Scientist: The target is a galectin from Diprotodontia: MPQNMYIQELDLHHGALIKIKGDILPNASVFKINLGKDQQKLGFHYNARFNYYGDLHTIICNDLSEARWGTEQRERNFPYVKGTTVEICISFEETAYKVTTHDGYEFTFPNRLQLEKLEFASFQGDFNVRKVDFD

The starting nanobody, numbered sequentially along its chain, is: QVQLVESGGGLVQAGGSLRLSCAASGFTDSNYTMHWYRQAPGKEREWVAAIDMGYGDTHYADSVKGRFTISRDNAKNTVYLQMNSLKPEDTAVYYCNVDTDFFFPAQGHYWGQGTQVTVSS

Co-folded model of the target and the binder:
Amino acid sequence: MPQNMYIQELDLHHGALIKIKGDILPNASVFKINLGKDQQKLGFHYNARFNYYGDLHTIICNDLSEARWGTEQRERNFPYVKGTTVEICISFEETAYKVTTHDGYEFTFPNRLQLEKLEFASFQGDFNVRKVDFD
Amino acid sequence: QVQLVESGGGLVQAGGSLRLSCAASGFTDSNYTMHWYRQAPGKEREWVAAIDMGYGDTHYADSVKGRFTISRDNAKNTVYLQMNSLKPEDTAVYYCNVDTDFFFPAQGHYWGQGTQVTVSS
């Protein structure tokens, strides 16, 4: 059974590193990582789709502000296998979020909302978080 | 505690129809999306349809467009899947799944136990 995790009152500034270790469920359809100010203002939405809304093995990144999603960034490199334990590292930089997965694949998503700090994180979907480290 | 209970599965001949229900309990509002997925023996679970419980927008996989209709009853927190023109390849366990609205993520991500649909040729 998937478990949602929400973390509030974070105080992460540019240069912060978010390291996540967790288990992808054996029948996973989707999991999501959100970083931002709160549930309604997300500087980085990371949506890993195994099979979701007709998307197969696709990562979708976006931001959310004032009830409005920005332009999607779609990543075709999909490093996840259902039923495995993974490590995901997200670096919060002044101009971008840099994502690195255990297999060494790396990409960036621009900090379009120009957030100075992250106060909120959530982990949702078919992904059970074992550990989250903030450096 | 959130629970999702599917019902309405059964055995039906090809070309026939069935209506599935998914009753949700433990939610505090209608700010979530209900999905139907299905899993045939030996296959991966595949997405079928979705409805936004707030706005009522619907979405369908290409394989079921024109044959399946998803609908809602917000007073009962229940979603229906009307399945018409059924084919043997529609045989599967059908699962409902709740996905939180991005504007109101507090409700989480939950799966039901499934209901069997068997379409004989």

All structures and binding changes here are computed predictions, not laboratory measurements.

What comes of T to I at position 33 with F to V at position 102?

Colleague: Binder T33, in CDR1, grazes target Y53, while F102, in CDR3, rests against target W69. Predicted binding is much weaker, and the mutant has no reliable pose. Losing an aromatic contact may matter, but the two mutations cannot be judged separately.

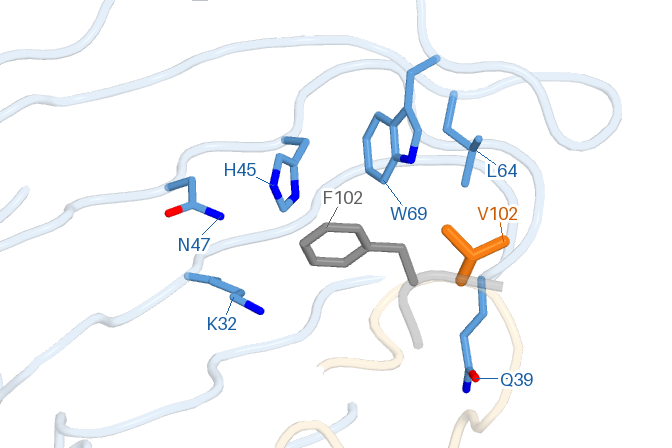
F to V at position 102 near target L64 and W69, with the old side chain gray, the new one orange and target residues blue. Dashes in these pictures mark polar contacts in a single prediction; the text goes by what most predictions agree on, which may be fewer bonds.

Scientist: What about H to W at position 59 and H to S at position 109?

Colleague: Binder H59 leans on target Y53, and H109 lies against target G125 and hydrogen-bonds to D126. This mutant is predicted to bind far more weakly. Its placement is uncertain, though tryptophan could crowd the tyrosine, or serine could be too short to replace histidine.

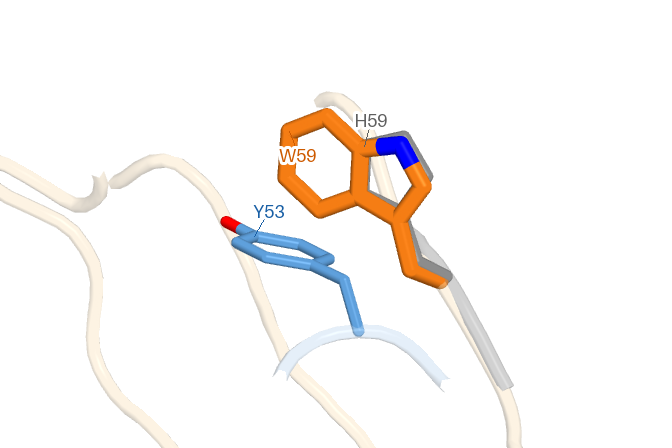
H to W at position 59 beside target Y53.

Scientist: And F to E at position 102, F to Q at position 103 and G to S at position 108?

Colleague: The two phenylalanines contact target W69 and A67, respectively, while the glycine brushes target N4 and Y6. Together the mutations are predicted to diminish binding sharply. No dependable complex emerges; perhaps the loop cannot afford to trade both rings for polar side chains.

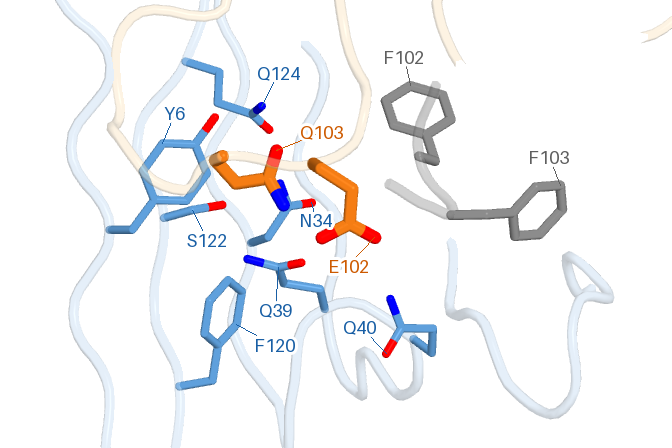
F to E at position 102 and F to Q at position 103, near target Q39, Q40 and Q124.

Scientist: How about F to G at position 103 with F to Y at position 104?

Colleague: Binder F103 sits against target A67, and F104 has no consistent partner. Predicted binding is stronger, so this becomes the incumbent. G103 lightly touches target Q39 and Q40, Y104 grazes Q40, and the backbone of binder A106 gains a hydrogen bond to target Q39. Glycine may let the loop settle differently, although neither mutation is isolated.

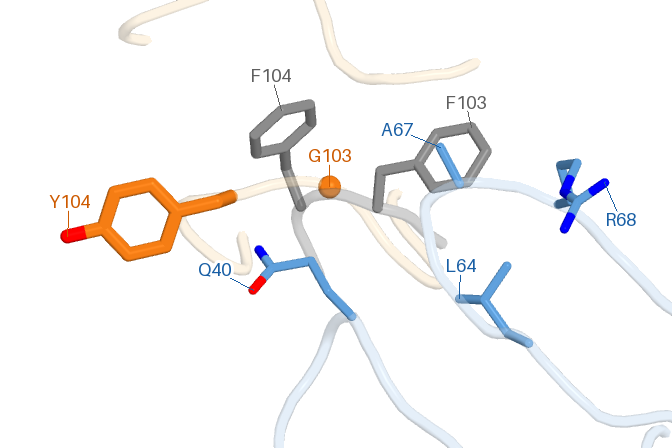
F to G at position 103 and F to Y at position 104, near target Q40 and A67.

Scientist: On that incumbent, what does D to Y at position 101 do?

Colleague: Binder D101 makes no lasting target contact, yet the mutant is predicted to bind much more weakly. With no trustworthy pose, the contacts offer no explanation. A large ring may simply not fit here.

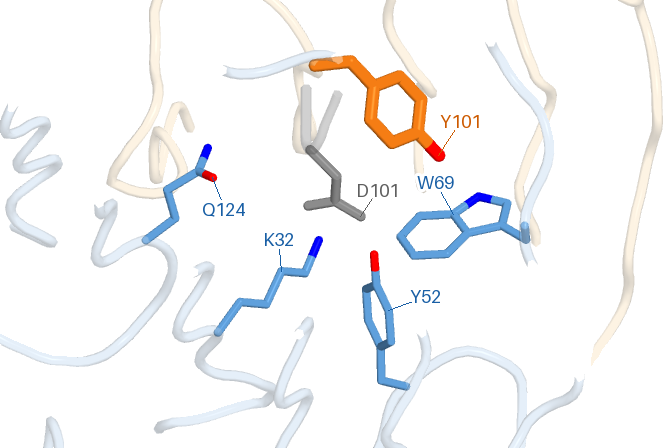
D to Y at position 101 near target K32, Y52 and W69.

Scientist: Take H to Y at position 35, D to Y at position 99 and H to W at position 109.

Colleague: Binder H35 contacts target Y52 and Y53. D99 forms a salt bridge with target K32 and a hydrogen bond to Y52, while H109 meets target P2, N4, G125 and D126. Predicted binding is far weaker, with no clear docking arrangement. All three side chains grow and a charge pair is removed, so crowding or lost attraction could be responsible.

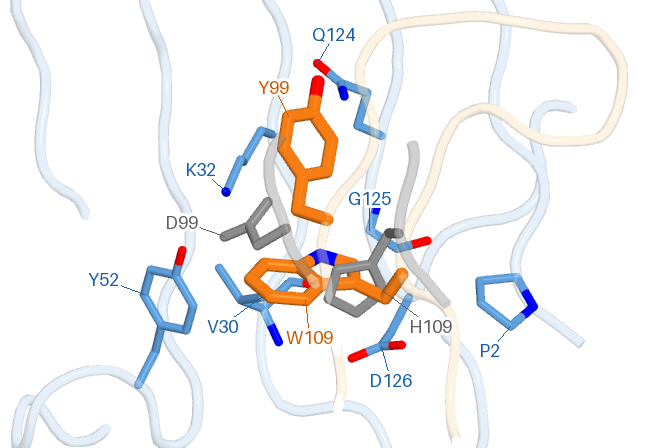
H to W at position 109 and D to Y at position 99, with target K32, Y52 and D126.

Scientist: What of T to Q at position 33 and P to A at position 105?

Colleague: Both make only glancing contact, T33 with target Y53 and P105 with target Q39. The pair is predicted to diminish binding greatly, leaving the pose unresolved. Such light contacts explain little, though proline's rigidity might help shape CDR3.

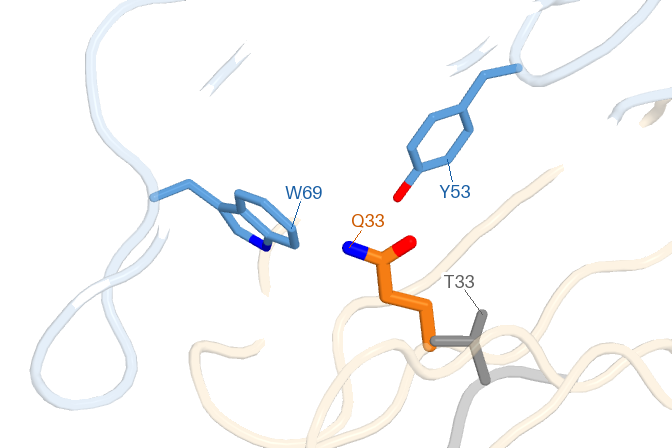
T to Q at position 33 near target Y53 and W69.

Scientist: And H to N at position 59 with D to N at position 99?

Colleague: Binder H59 rests on target Y53, and D99 pairs with target K32 and Y52. Predicted binding is much weaker, and the nanobody cannot be placed reliably. Asparagine keeps aspartate's shape without its charge, which suggests the salt bridge matters, but losing the histidine ring could also contribute.

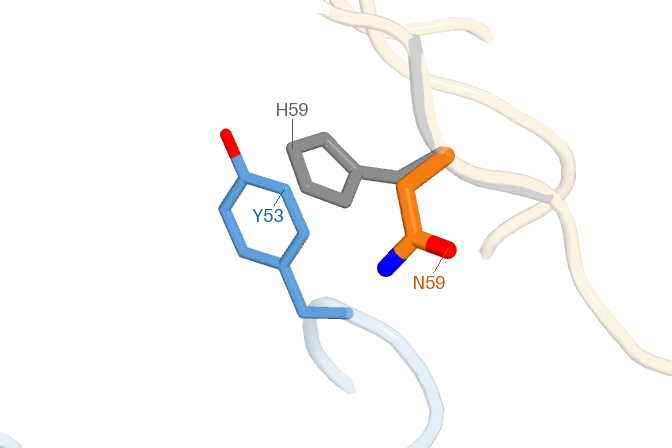
H to N at position 59 beside target Y53.

Scientist: What happens with Y to R at position 104?

Colleague: Binder Y104 only skims target Q40. The mutant is predicted to bind far more weakly and has no convincing pose. That small contact does not account for it; a long, positive side chain may be unwelcome in this part of the loop.

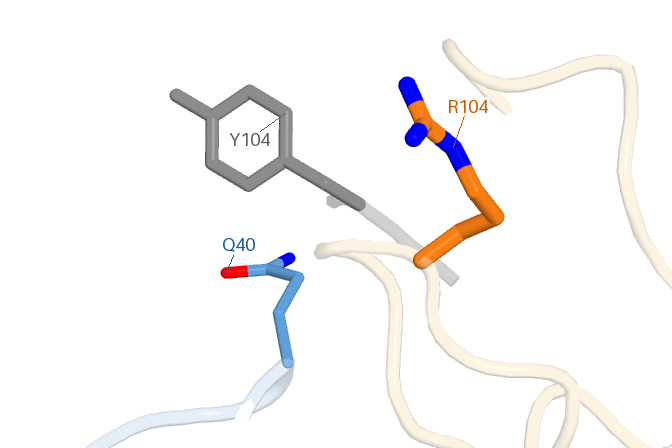
Y to R at position 104 beside target Q40.

Scientist: Consider D to N at position 101, Y to G at position 104 and Q to L at position 107.

Colleague: Binder D101 has no regular partner, Y104 grazes target Q40, and Q107 grazes target Y6. This mutant is predicted to bind more tightly and becomes the incumbent. L107 settles against target N4, G104 brushes target Q39 and Q124, and N101 remains unengaged.

Elsewhere, binder T100 gains a hydrogen bond to target Q124, F102 trades target H45 for A67, and P105 meets target Y6, while binder A106 loses its contacts with Y6 and Q39. This suggests a rearranged loop, with no single mutation earning the credit.

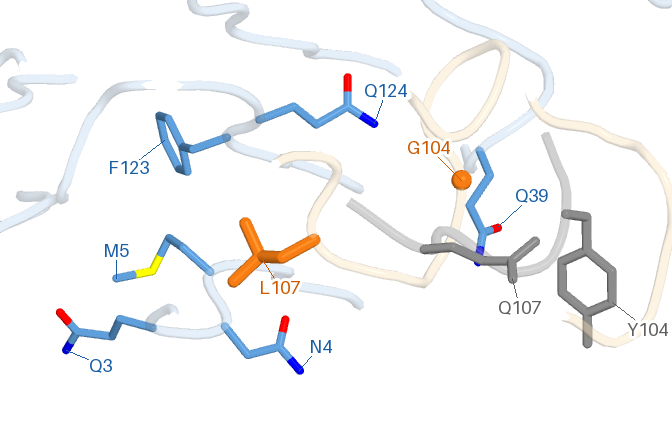
Q to L at position 107 and Y to G at position 104, near target N4, Q39 and Q124.

Scientist: From there, what about G to V at position 103?

Colleague: Binder G103 shares a backbone-to-backbone hydrogen bond with target Q39. Predicted binding is weaker. Valine merely brushes that glutamine, and binder F102 loses contact with target A67. A branched side chain probably restricts a backbone shape that glycine allows.

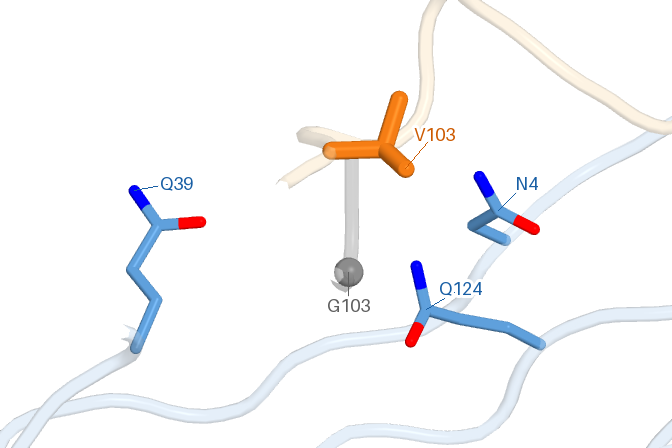
G to V at position 103 near target N4, Q39 and Q124.

Scientist: And D to N at position 99 with T to V at position 100?

Colleague: Binder D99 holds target K32 and Y52, and T100 hydrogen-bonds to target Q124. These mutations are predicted to diminish binding severely, with no reliable structure to inspect. Both roughly preserve size, so the missing charge or hydroxyl is the likelier cause.

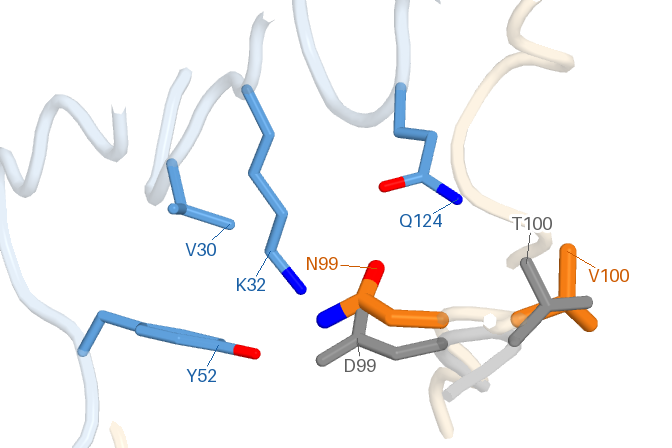
D to N at position 99 and T to V at position 100, with target K32, Y52 and Q124.

Scientist: How does G to L at position 103 fare with H to T at position 109?

Colleague: The glycine bonds to the backbone of target Q39, and the histidine contacts target G125 and D126. Predicted binding is far weaker, and the pose is uncertain. Leucine may hinder the loop as valine seems to, while threonine may cover too little surface.

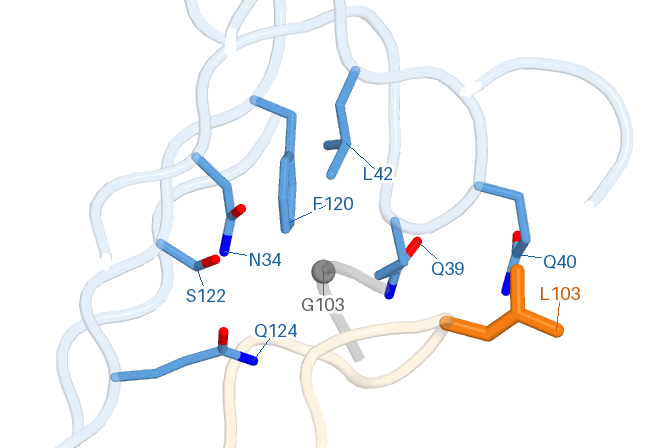
G to L at position 103 near target Q39, Q40 and L42.

Scientist: What about F to L at position 102 and G to P at position 108?

Colleague: Binder F102 lies across target L64 and A67, and G108 just reaches target Q124. The mutant is predicted to bind much more weakly. L102 keeps only L64, and P108 finds no stable partner. Binder G103 also loses its bond to target Q39, and P105 leaves target Y6. Proline may distort the loop, though the smaller leucine could share the blame.

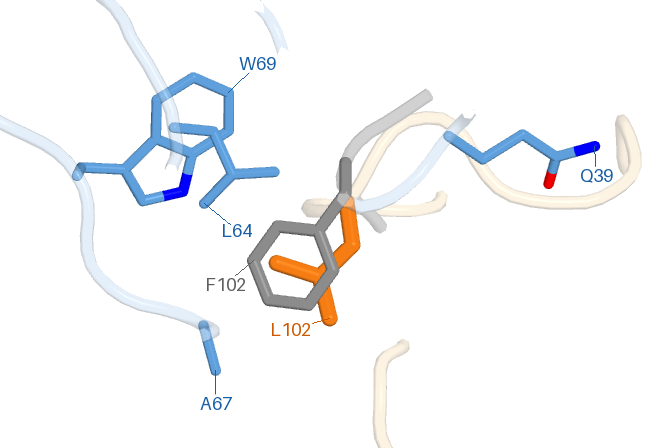
F to L at position 102 near target L64, A67 and W69.

Scientist: Suppose we take Y to N at position 55, F to E at position 102 and A to S at position 106?

Colleague: Of these, only F102 has consistent contacts, with target L64 and A67. Predicted binding is much weaker, without a credible pose. Placing a carboxylate against that nonpolar patch is plausibly costly, but its effect is not isolated.

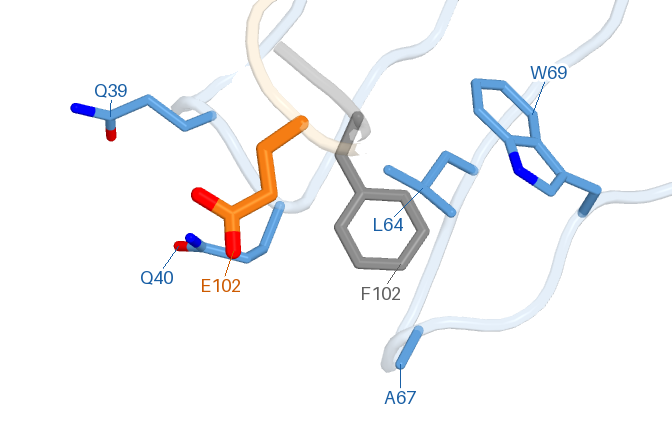
F to E at position 102 near target L64, A67 and W69.

Scientist: And H to F at position 109?

Colleague: Binder H109 rests on target G125 and hydrogen-bonds to D126. The mutation is predicted to boost binding, giving a new incumbent. F109 nestles against target P2, V30, G125 and D126, and its backbone hydrogen-bonds to target N4. Broader nonpolar packing appears to outweigh losing both the histidine's hydrogen bond and the one from binder T100 to target Q124.

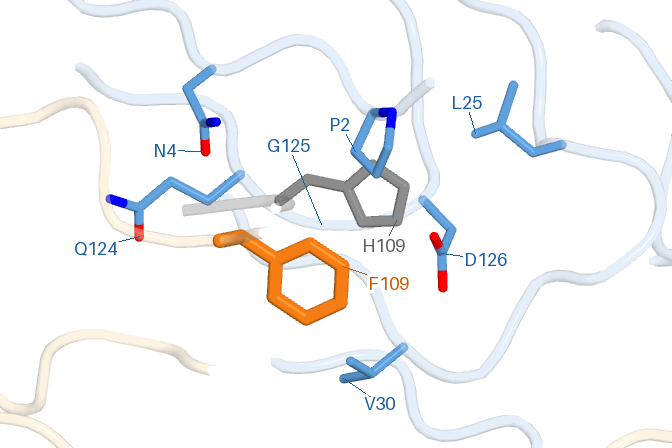
H to F at position 109 among target P2, V30, G125 and D126.

Scientist: What follows from N to D at position 101 with F to G at position 102?

Colleague: Binder N101 grazes target W69, while F102 covers target L64 and A67. Predicted binding is about the same, so the incumbent stays. D101 forms a salt bridge with target K32 and contacts H45 and W69, and binder L107 gains a backbone hydrogen bond to target Y6. G102 makes only faint contacts, so the gains may offset the missing ring.

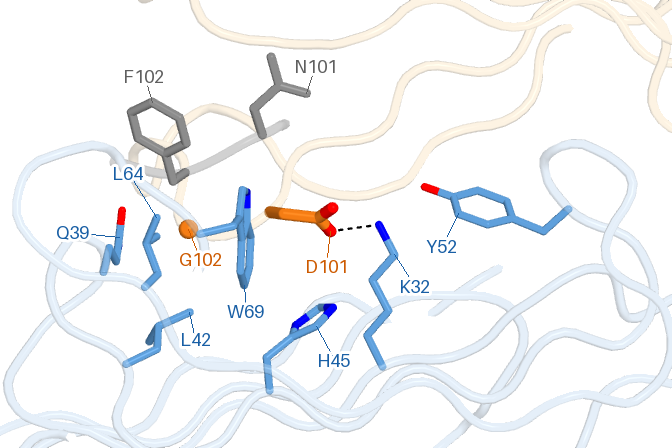
F to G at position 102 and N to D at position 101, with target K32, H45, L64 and W69.

Scientist: And M to V at position 34, T to S at position 100 and N to D at position 101?

Colleague: Binder M34 has no persistent target contact, while T100 and N101 brush target Q124 and W69, respectively. Predicted binding is essentially unchanged, and the incumbent is kept. D101 again pairs with target K32, and the S100 backbone bonds to target Q124. Binder R45 gains a salt bridge to target D126 and Y110 meets target N4, but binder W47 loses its backbone bond to target N51. The contacts do not show why these additions bring no net benefit.

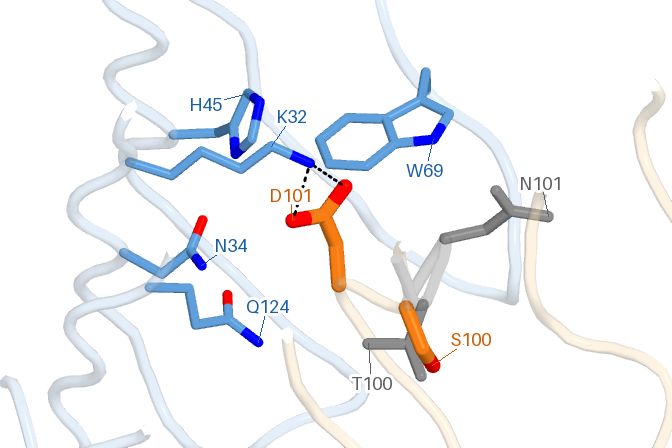
N to D at position 101 and T to S at position 100, near target K32, W69 and Q124.

Scientist: Which design is best overall?

Colleague: It carries D to N at position 101, F to G at positions 103 and 104, Q to L at position 107 and H to F at position 109. It is predicted to bind far more tightly than the starting nanobody, with a confidently modelled interface.

Its sequence is: QVQLVESGGGLVQAGGSLRLSCAASGFTDSNYTMHWYRQAPGKEREWVAAIDMGYGDTHYADSVKGRFTISRDNAKNTVYLQMNSLKPEDTAVYYCNVDTNFGGPALGFYWGQGTQVTVSS

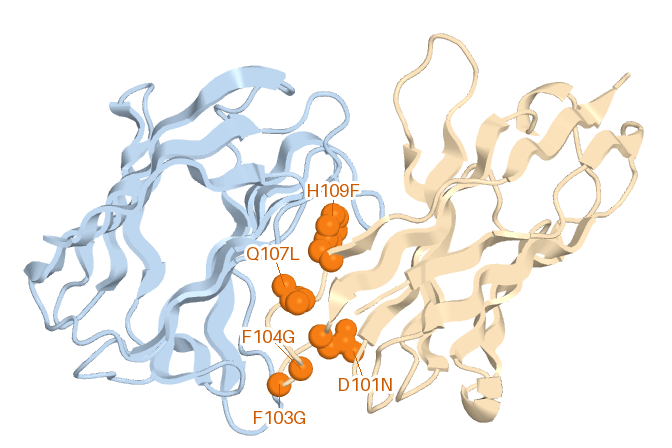
The whole final complex, with the target pale blue, the binder pale orange and side chains that differ from the start as orange spheres.

Scientist: So what does this target want from a binder?

Colleague: The predictions favor a broad interface shared between framework and loops. Binder H35, W47, A50 and H59 gather around the target's Y52 and Y53 pair. Framework Y37 and W111 add aromatic packing and hydrogen-bond to target N51 and D126, respectively. Binder Q39 and R45 hold target N27, and E44 pairs with target K82. These framework roles rest on modelled contacts alone, since no mutant changes those residues.

In CDR3, the predictions favor keeping aspartate at 99 for target K32, although it is never changed alone. The clearest preferences are glycine at 103, whose backbone approaches target Q39 and Q40, and phenylalanine at 109, against target P2 and V30. Glycine at 104 and leucine at 107 are favored as part of a group. Phenylalanine at 102 suits target L64 and A67, though glycine is tolerated there alongside aspartate at 101.

They argue against tyrosine at 101, valine at 103 and arginine at 104. Less certainly, because the evidence comes from combined mutations, they also disfavor losing the charge at 99, glutamate at 102, proline at 108 and small polar side chains at 109.